Biochemist: What surface of the target does this nanobody cover? These are the starting sequences.

Target, a GAF domain-containing protein from Actinomycetes: MTRPELSVARAFADLADALVDDFDLIDFLHLVAVRSQQSLGVDAVGILLADNHGGLNVVAASSEAARLLELFQLQAAEGPCLECYLSGTTVSSPDLAAEARWPRFVTHALKAGYRGVHAVPMRLHDTTIGGIDCAR

Nanobody: EVQLQESGGGLVQAGGSLRLSCAASGSISSYLQGGWYRQAPGKQREVVAVIRSGGLPLYVDSVKGRFTISRDNAKNTVYLQMNSLKPEDTAVYYCNVQTRENPDELEWGKGTLVTVSS

The predicted pose of the binder on its target:
Amino acid sequence: MTRPELSVARAFADLADALVDDFDLIDFLHLVAVRSQQSLGVDAVGILLADNHGGLNVVAASSEAARLLELFQLQAAEGPCLECYLSGTTVSSPDLAAEARWPRFVTHALKAGYRGVHAVPMRLHDTTIGGIDCAR
Amino acid sequence: EVQLQESGGGLVQAGGSLRLSCAASGSISSYLQGGWYRQAPGKQREVVAVIRSGGLPLYVDSVKGRFTISRDNAKNTVYLQMNSLKPEDTAVYYCNVQTRENPDELEWGKGTLVTVSS
Repeated sequence: MTRPELSVARAFADLADALVDDFDLIDFLHLVAVRSQQSLGVDAVGILLADNHGGLNVVAASSEAARLLELFQLQAAEGPCLECYLSGTTVSSPDLAAEARWPRFVTHALKAGYRGVHAVPMRLHDTTIGGIDCAR
Repeated sequence: EVQLQESGGGLVQAGGSLRLSCAASGSISSYLQGGWYRQAPGKQREVVAVIRSGGLPLYVDSVKGRFTISRDNAKNTVYLQMNSLKPEDTAVYYCNVQTRENPDELEWGKGTLVTVSS
């Protein structure tokens, strides 16, 4: 995955709350996920946002398969987007077969056919509010 | 350049408590977040707790209810209160901060060893 496409995805994430009034945020984030997947040429994009208790929720995904990948990450309580949210920094694992950080997530992602993942934090006013997960 | 100094590690029996301190150079209120990670022998470094500027503390599930992260801006220090310690908590504990100048790269301390005996 190239770095310019990650910068574009990050820019969309920073604008998410600016479009709140009469617009359905979930429909907007779904469009963002689908367009990001197409533009980056990856197999899956998931968008996760924190609730008021700091727990992440899957709010959009580029496909049902992408949504299931993200839901499994949350069920396992480990993975790239969860670590990205906790650290507030980009988390990359370009070769999941060599990844030791998240063995339960990696086993599932490899079975689903993914070989690499990148997670980018979503920030609002210097606060990390969630993350965007990209898998290939 | 940010400099971080951990202290407060040591040997403690299971069920005991320790308080870790992380003193930071510069004003800690200017950082986006402070955090504690740990690395057990033969394992990858893992997140333990983070405290964001203006936000609620966050914890990994295995320490919720037992550990408390806090900060004291006047003392420029981040703390980790560890209660009800278990042998599984044995690790080198590292503090870190996220700066506004380079938010994509955490700044790390040198670590302090915590050993919990059964």

Structural biologist: It covers a helix end and the following loop, from Tyr85 to Thr89, and a neighbouring stretch bearing Arg123 and Asp126. Both chains are numbered sequentially, with no antibody scheme. Every structure and change in binding we discuss is computed, not measured.

Biochemist: Assume we introduce Leu32Ile in the binder's CDR1. Is binding predicted to drop?

Structural biologist: Yes, it's predicted to drop. Leu32 rests against the target's Asp126, while the isoleucine mutant has no reliable placement. Branching nearer the backbone may fit poorly here. The starting design remains the incumbent, our best so far.

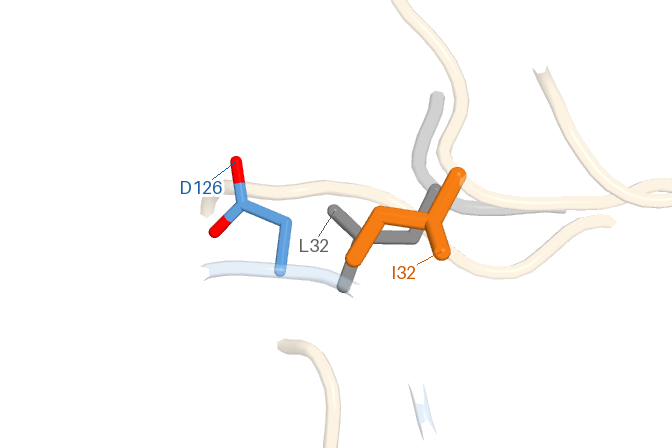
Binder swap Leu32Ile beside target Asp126, with the old side chain gray, the new one orange and target residues blue. Only one of the repeated predictions is pictured each time, with dashes for its possible hydrogen bonds; a bond that most other predictions lack is treated as absent in the text.

Biochemist: Is a mutant combining Gln33Thr in CDR1 with Pro103Gln and Asp104Gln in CDR3 a stronger binder than the incumbent?

Structural biologist: No, it's predicted to be far weaker, with an uncertain pose. In the incumbent, Gln33 hydrogen-bonds to the backbone of target Ser87, Pro103 grazes the surface, and Asp104 forms a salt bridge with target Arg123. Shortening Gln33, loosening the loop or removing the charge could each hurt, but we can't separate them.

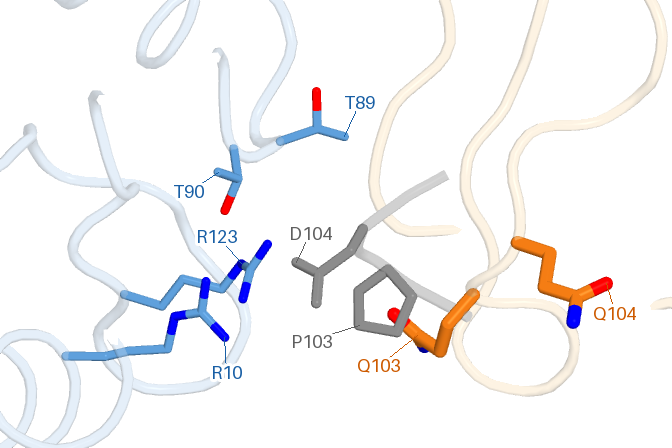
Pro103Gln and Asp104Gln, overlaid on the earlier pose, near target Arg10, Thr89, Thr90 and Arg123.

Biochemist: Does Arg52Thr, in CDR2, cost us anything in binding?

Structural biologist: Yes, a great deal of predicted binding is lost. Arg52 donates a hydrogen bond to the backbone of target Tyr85, and with threonine no dependable complex emerges. It may be too short to reach a partner.

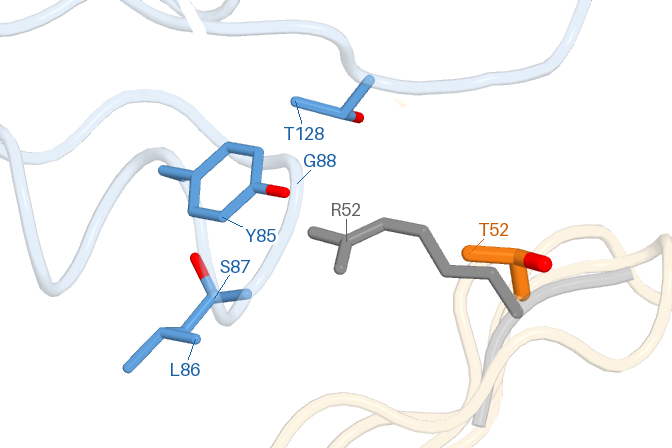
Arg52Thr with target Tyr85, Leu86, Ser87, Gly88 and Thr128.

Biochemist: Is the Gln98Arg mutant, in CDR3, a stronger or weaker binder than the incumbent?

Structural biologist: Stronger, by prediction, so it becomes the incumbent. Gln98 hydrogen-bonds to the backbone of target Gly88. Arginine lies against that glycine instead, and brings its positive charge close to target Arg123. That should be unfavourable, so the contacts don't readily explain the gain.

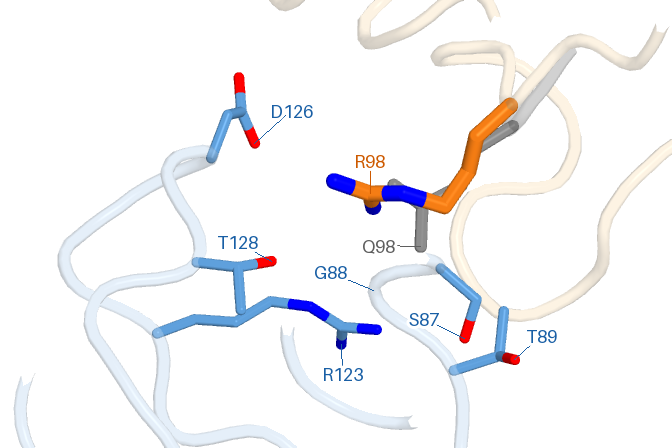
Gln98Arg with target Gly88, Arg123, Asp126 and Thr128.

Biochemist: Suppose we add Arg52Gln. Is binding predicted to drop?

Structural biologist: No, it's predicted to rise. In the incumbent, Arg52 bonds to the backbone of target Tyr85 and Leu86. Glutamine switches to target Thr128, nestling against it and hydrogen-bonding to its backbone. I infer that a polar side chain with enough reach serves here, and needs no charge. The incumbent now carries Gln52 and Arg98.

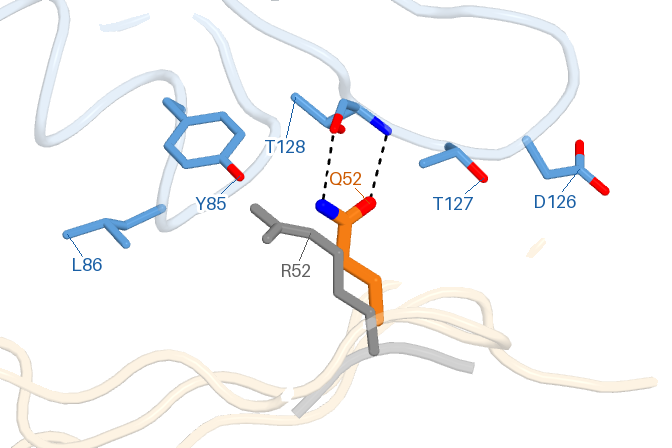
Arg52Gln with target Tyr85, Leu86, Thr127 and Thr128.

Biochemist: Is the Gln33Lys mutant a stronger binder than that?

Structural biologist: No, far weaker in the prediction. Gln33 now hydrogen-bonds to the backbone of both Leu86 and Ser87 on the target, whereas the lysine mutant can't be placed with confidence. An amide can both donate and accept hydrogen bonds. Lysine only donates, and its charge may be costly to bury.

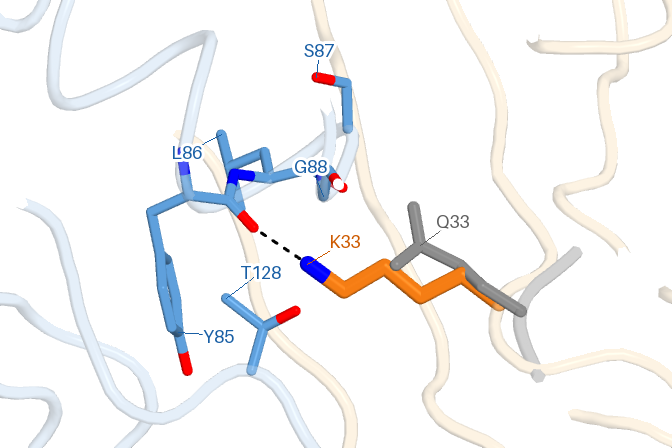
Gln33Lys with target Leu86, Ser87 and Gly88.

Biochemist: Does Leu32Met cost us anything?

Structural biologist: No cost; predicted binding holds. Methionine leans on target Asp126 as leucine does, so a flexible hydrophobic chain seems an adequate substitute. Elsewhere, binder Arg98 gains a hydrogen bond to the backbone of target Ser87, and binder Gln52 loses its packing against Thr128. With no net gain, the incumbent keeps leucine.

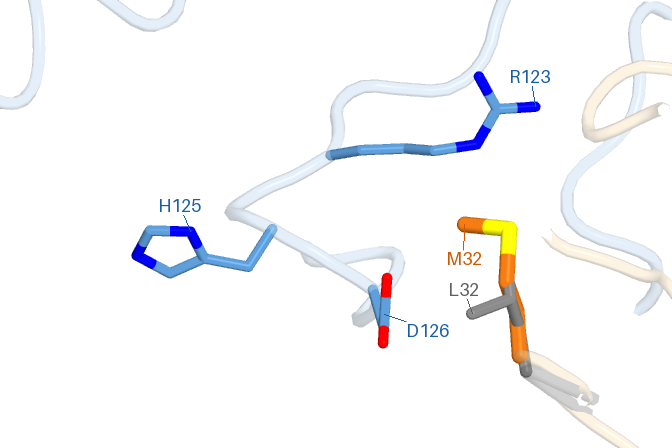
Leu32Met with target Arg123, His125 and Asp126.

Biochemist: Is Asn102Asp, in CDR3, stronger or weaker than the incumbent?

Structural biologist: Neither; it's predicted to be about on par. Neither side chain makes a lasting contact with the target, so the added charge presumably has nothing to pair with. Asn102 stays.

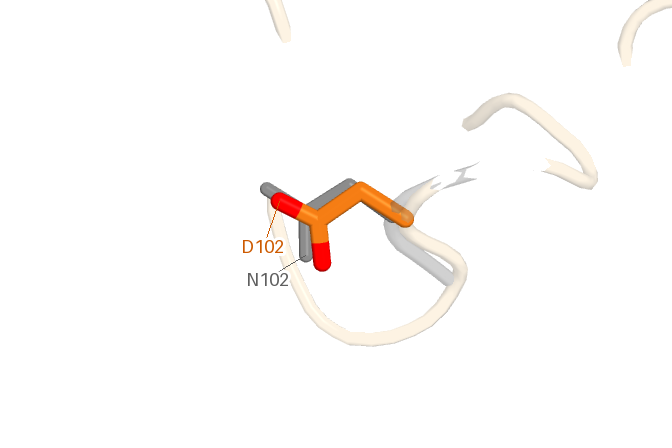
Asn102Asp, with no target residue close enough to draw.

Biochemist: Assume Leu32Asn goes in. Is binding predicted to drop?

Structural biologist: Yes, predicted to drop. Asparagine still touches target Asp126, but packing is lost elsewhere: binder Gln44 against target Ala100, Val50 against Leu86, and Gln52 against Thr128. Taken with isoleucine and methionine, this suggests position 32 helps seat the binder, and prefers a hydrophobic chain that doesn't branch next to the backbone.

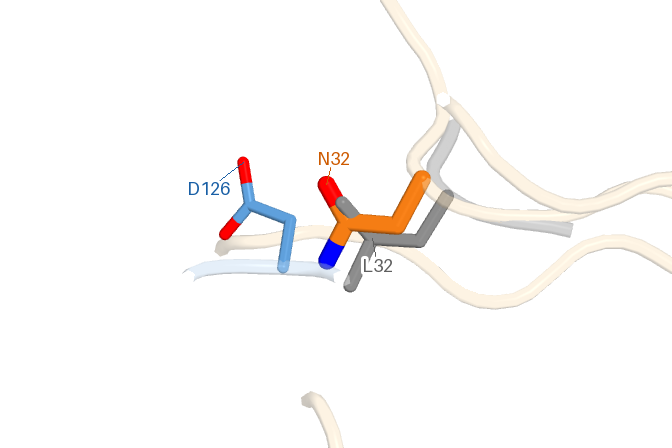
Leu32Asn beside target Asp126.

Biochemist: Is a mutant with Gln33Lys plus Val50Pro and Ser53Pro in CDR2 a stronger binder than the incumbent?

Structural biologist: No, it's predicted to be much weaker, and its position on the target is unresolved. In the incumbent, Gln33 holds the backbone of target Leu86 and Ser87, Val50 packs against Leu86, and Ser53 just brushes Thr127. Prolines could distort the binder's backbone, but Gln33Lys alone already gives a large predicted loss, so their share is unknown.

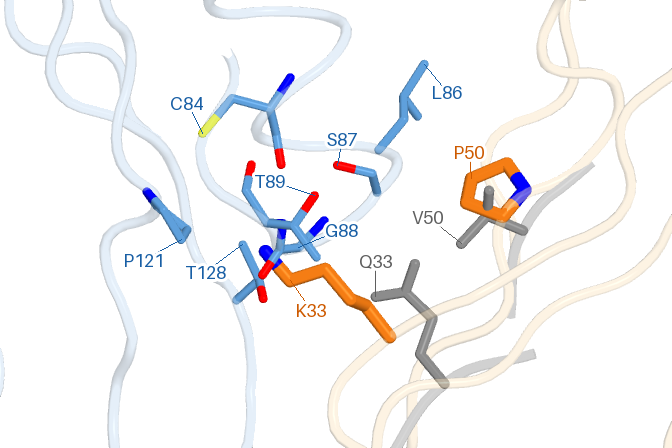
Gln33Lys and Val50Pro, overlaid on the earlier pose, near target Leu86, Ser87 and Gly88.

Biochemist: Does Gln52Thr cost us binding?

Structural biologist: Yes, the predicted loss is large. Gln52 packs against target Thr128 and bonds to its backbone, while threonine again leaves no trustworthy pose. Arginine and glutamine each find a backbone partner from this position, which supports the idea that length matters.

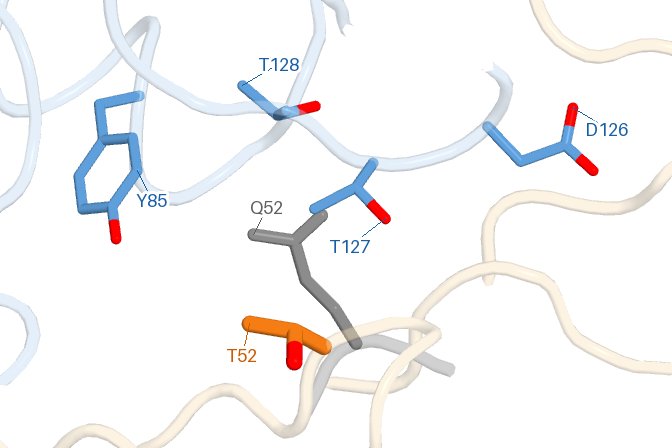
Gln52Thr, overlaid on the earlier pose, near target Tyr85, Asp126, Thr127 and Thr128.

Biochemist: Is Asp104Glu stronger or weaker than the incumbent?

Structural biologist: Neither, about level in the prediction. Aspartate pairs with target Arg123, and the longer glutamate keeps that salt bridge while reaching target Arg10 too. The extra bridge brings no clear benefit, perhaps because water competes for surface charges. We keep Asp104.

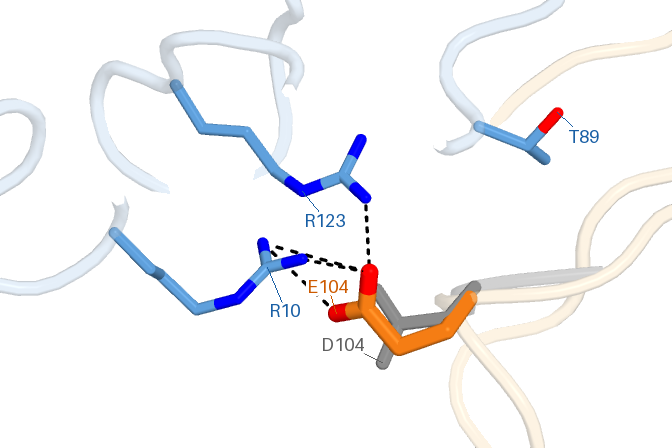
Asp104Glu with target Arg10, Thr89 and Arg123.

Biochemist: Assume we make Ser53Tyr. Is binding predicted to drop?

Structural biologist: No, it's predicted to stay level. Serine and tyrosine both merely skim target Thr127. There seems to be room for the ring but little for it to grip, and the incumbent keeps serine.

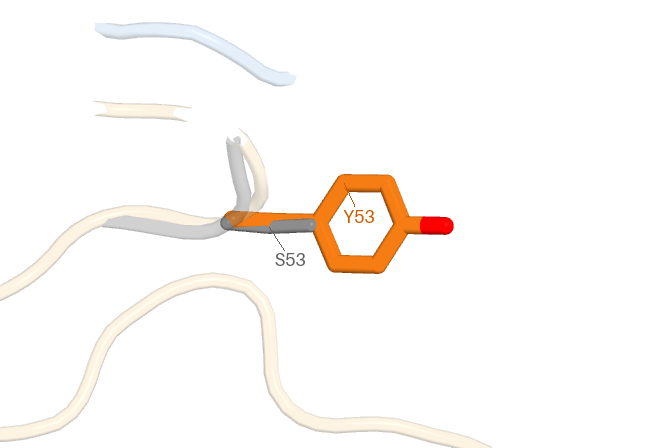
Ser53Tyr, with no target residue close enough to draw.

Biochemist: Is the Arg98Ala mutant a stronger binder than the incumbent?

Structural biologist: No, far weaker by prediction. In the incumbent, Arg98 lies against target Gly88 and hydrogen-bonds to Thr128, despite the nearby charge of Arg123. Alanine removes that repulsion, yet gives no credible complex. Presumably the lost contacts matter more.

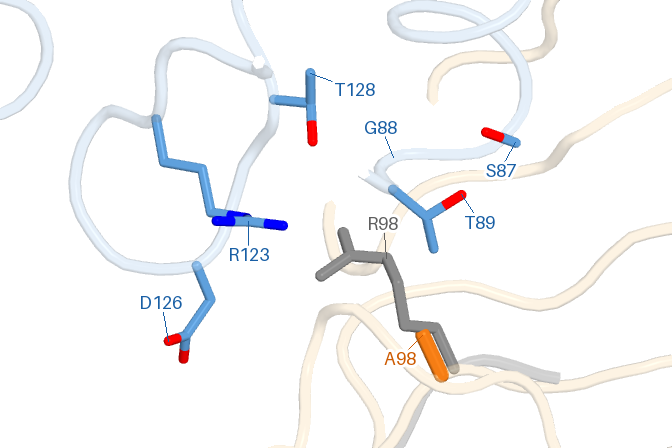
Arg98Ala with target Gly88, Arg123 and Thr128.

Biochemist: Does Arg98Phe cost us anything?

Structural biologist: Yes, predicted binding falls sharply, and the pose is again uncertain. Phenylalanine has bulk to offer target Gly88, but its rigid ring cannot replace the hydrogen bond to Thr128. With glutamine and arginine both accommodated, the site appears to need a long, flexible, polar side chain.

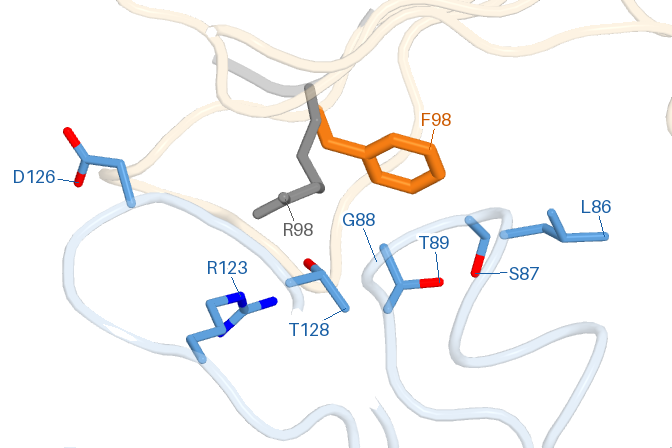
Arg98Phe, overlaid on the earlier pose, near target Gly88, Arg123 and Thr128.

Biochemist: Take Leu32Met, Gly54Asn in CDR2, and Arg98Gln together. Is that mutant stronger or weaker than the incumbent?

Structural biologist: Stronger, as predicted binding goes, and all three swaps carry forward. Met32 keeps leucine's contact with target Asp126. Asn54 lightly touches target Thr127, where glycine had no stable contact. Gln98 gives up arginine's bond to Thr128, but regains the Gly88 backbone bond and takes a positive charge away from Arg123.

Binder Ser53 also engages, packing against target Asp126 and hydrogen-bonding to its backbone and to Thr127. Meanwhile, Gln52 loses its packing on Thr128, and the backbone of binder Pro103 loses a bond to Arg123. Met32 alone is neutral, and Gln98 trails arginine in the starting background, but we can't credit Asn54, since the swaps may depend on one another.

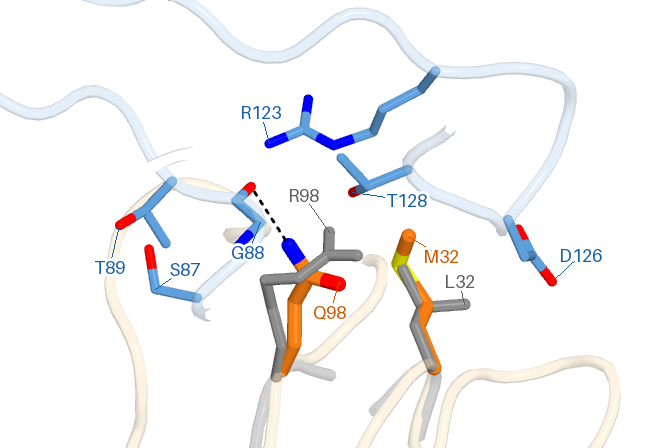
Arg98Gln and Leu32Met with target Gly88, Arg123, Asp126 and Thr128.

Biochemist: Suppose Arg100Ser is introduced in CDR3. Is binding predicted to drop?

Structural biologist: Yes, it's predicted to drop. Binder Arg100 forms a salt bridge with target Asp126, while serine, short and uncharged, keeps no regular contact. Losing that pair probably explains the decline, and arginine stays.

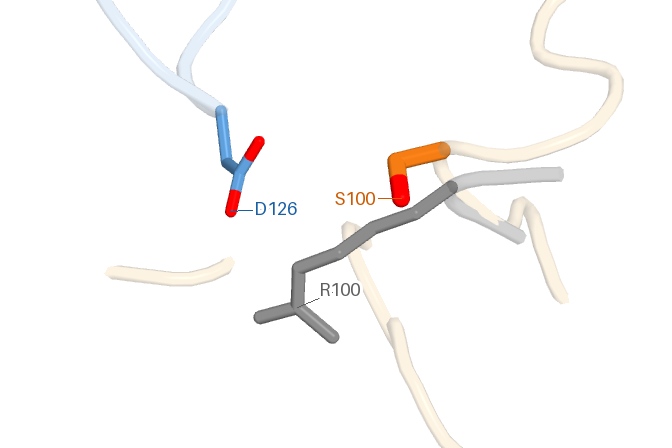
Arg100Ser beside target Asp126.

Biochemist: Which design comes out best overall?

Structural biologist: The one that differs from the start by Leu32Met, Arg52Gln and Gly54Asn, with position 98 back at glutamine. Its interface is modelled with confidence, and its predicted binding is far better than the starting design's.

Its sequence is: EVQLQESGGGLVQAGGSLRLSCAASGSISSYMQGGWYRQAPGKQREVVAVIQSNGLPLYVDSVKGRFTISRDNAKNTVYLQMNSLKPEDTAVYYCNVQTRENPDELEWGKGTLVTVSS

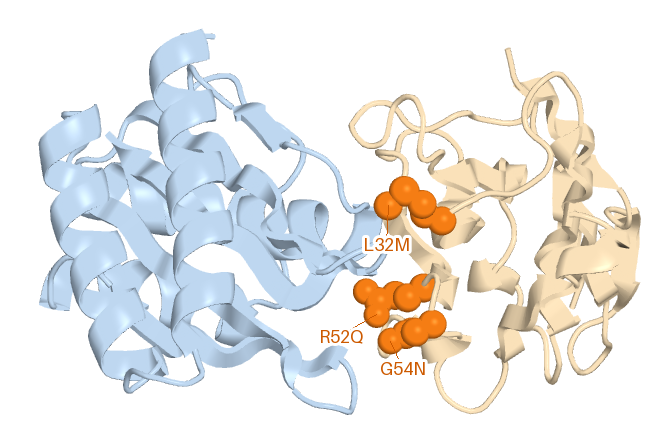
The whole final complex, with the target pale blue, the binder pale orange and side chains that differ from the start as orange spheres.

Biochemist: So what does this target want from a binder?

Structural biologist: The predictions favour polar side chains that reach its exposed backbone: binder Gln33 to target Leu86 and Ser87, Gln52 to Thr128, and Gln98 to Gly88, with arginine also workable at 52 and 98. Ser53 adds bonds to Asp126 and Thr127 in the final design.

They also favour complementary charges, with binder Arg100 facing target Asp126 and either acid at 104 facing Arg123. Position 32 suits leucine or methionine. Binder Val47 and Leu58 cover target Leu86, and Leu106 covers Thr89, though none of those three is varied here.

The swaps to avoid, by these predictions, are lysine at 33, threonine at 52, alanine or phenylalanine at 98, isoleucine or asparagine at 32, and serine at 100. Extra charge at 102 or extra bulk at 53 brings no predicted advantage.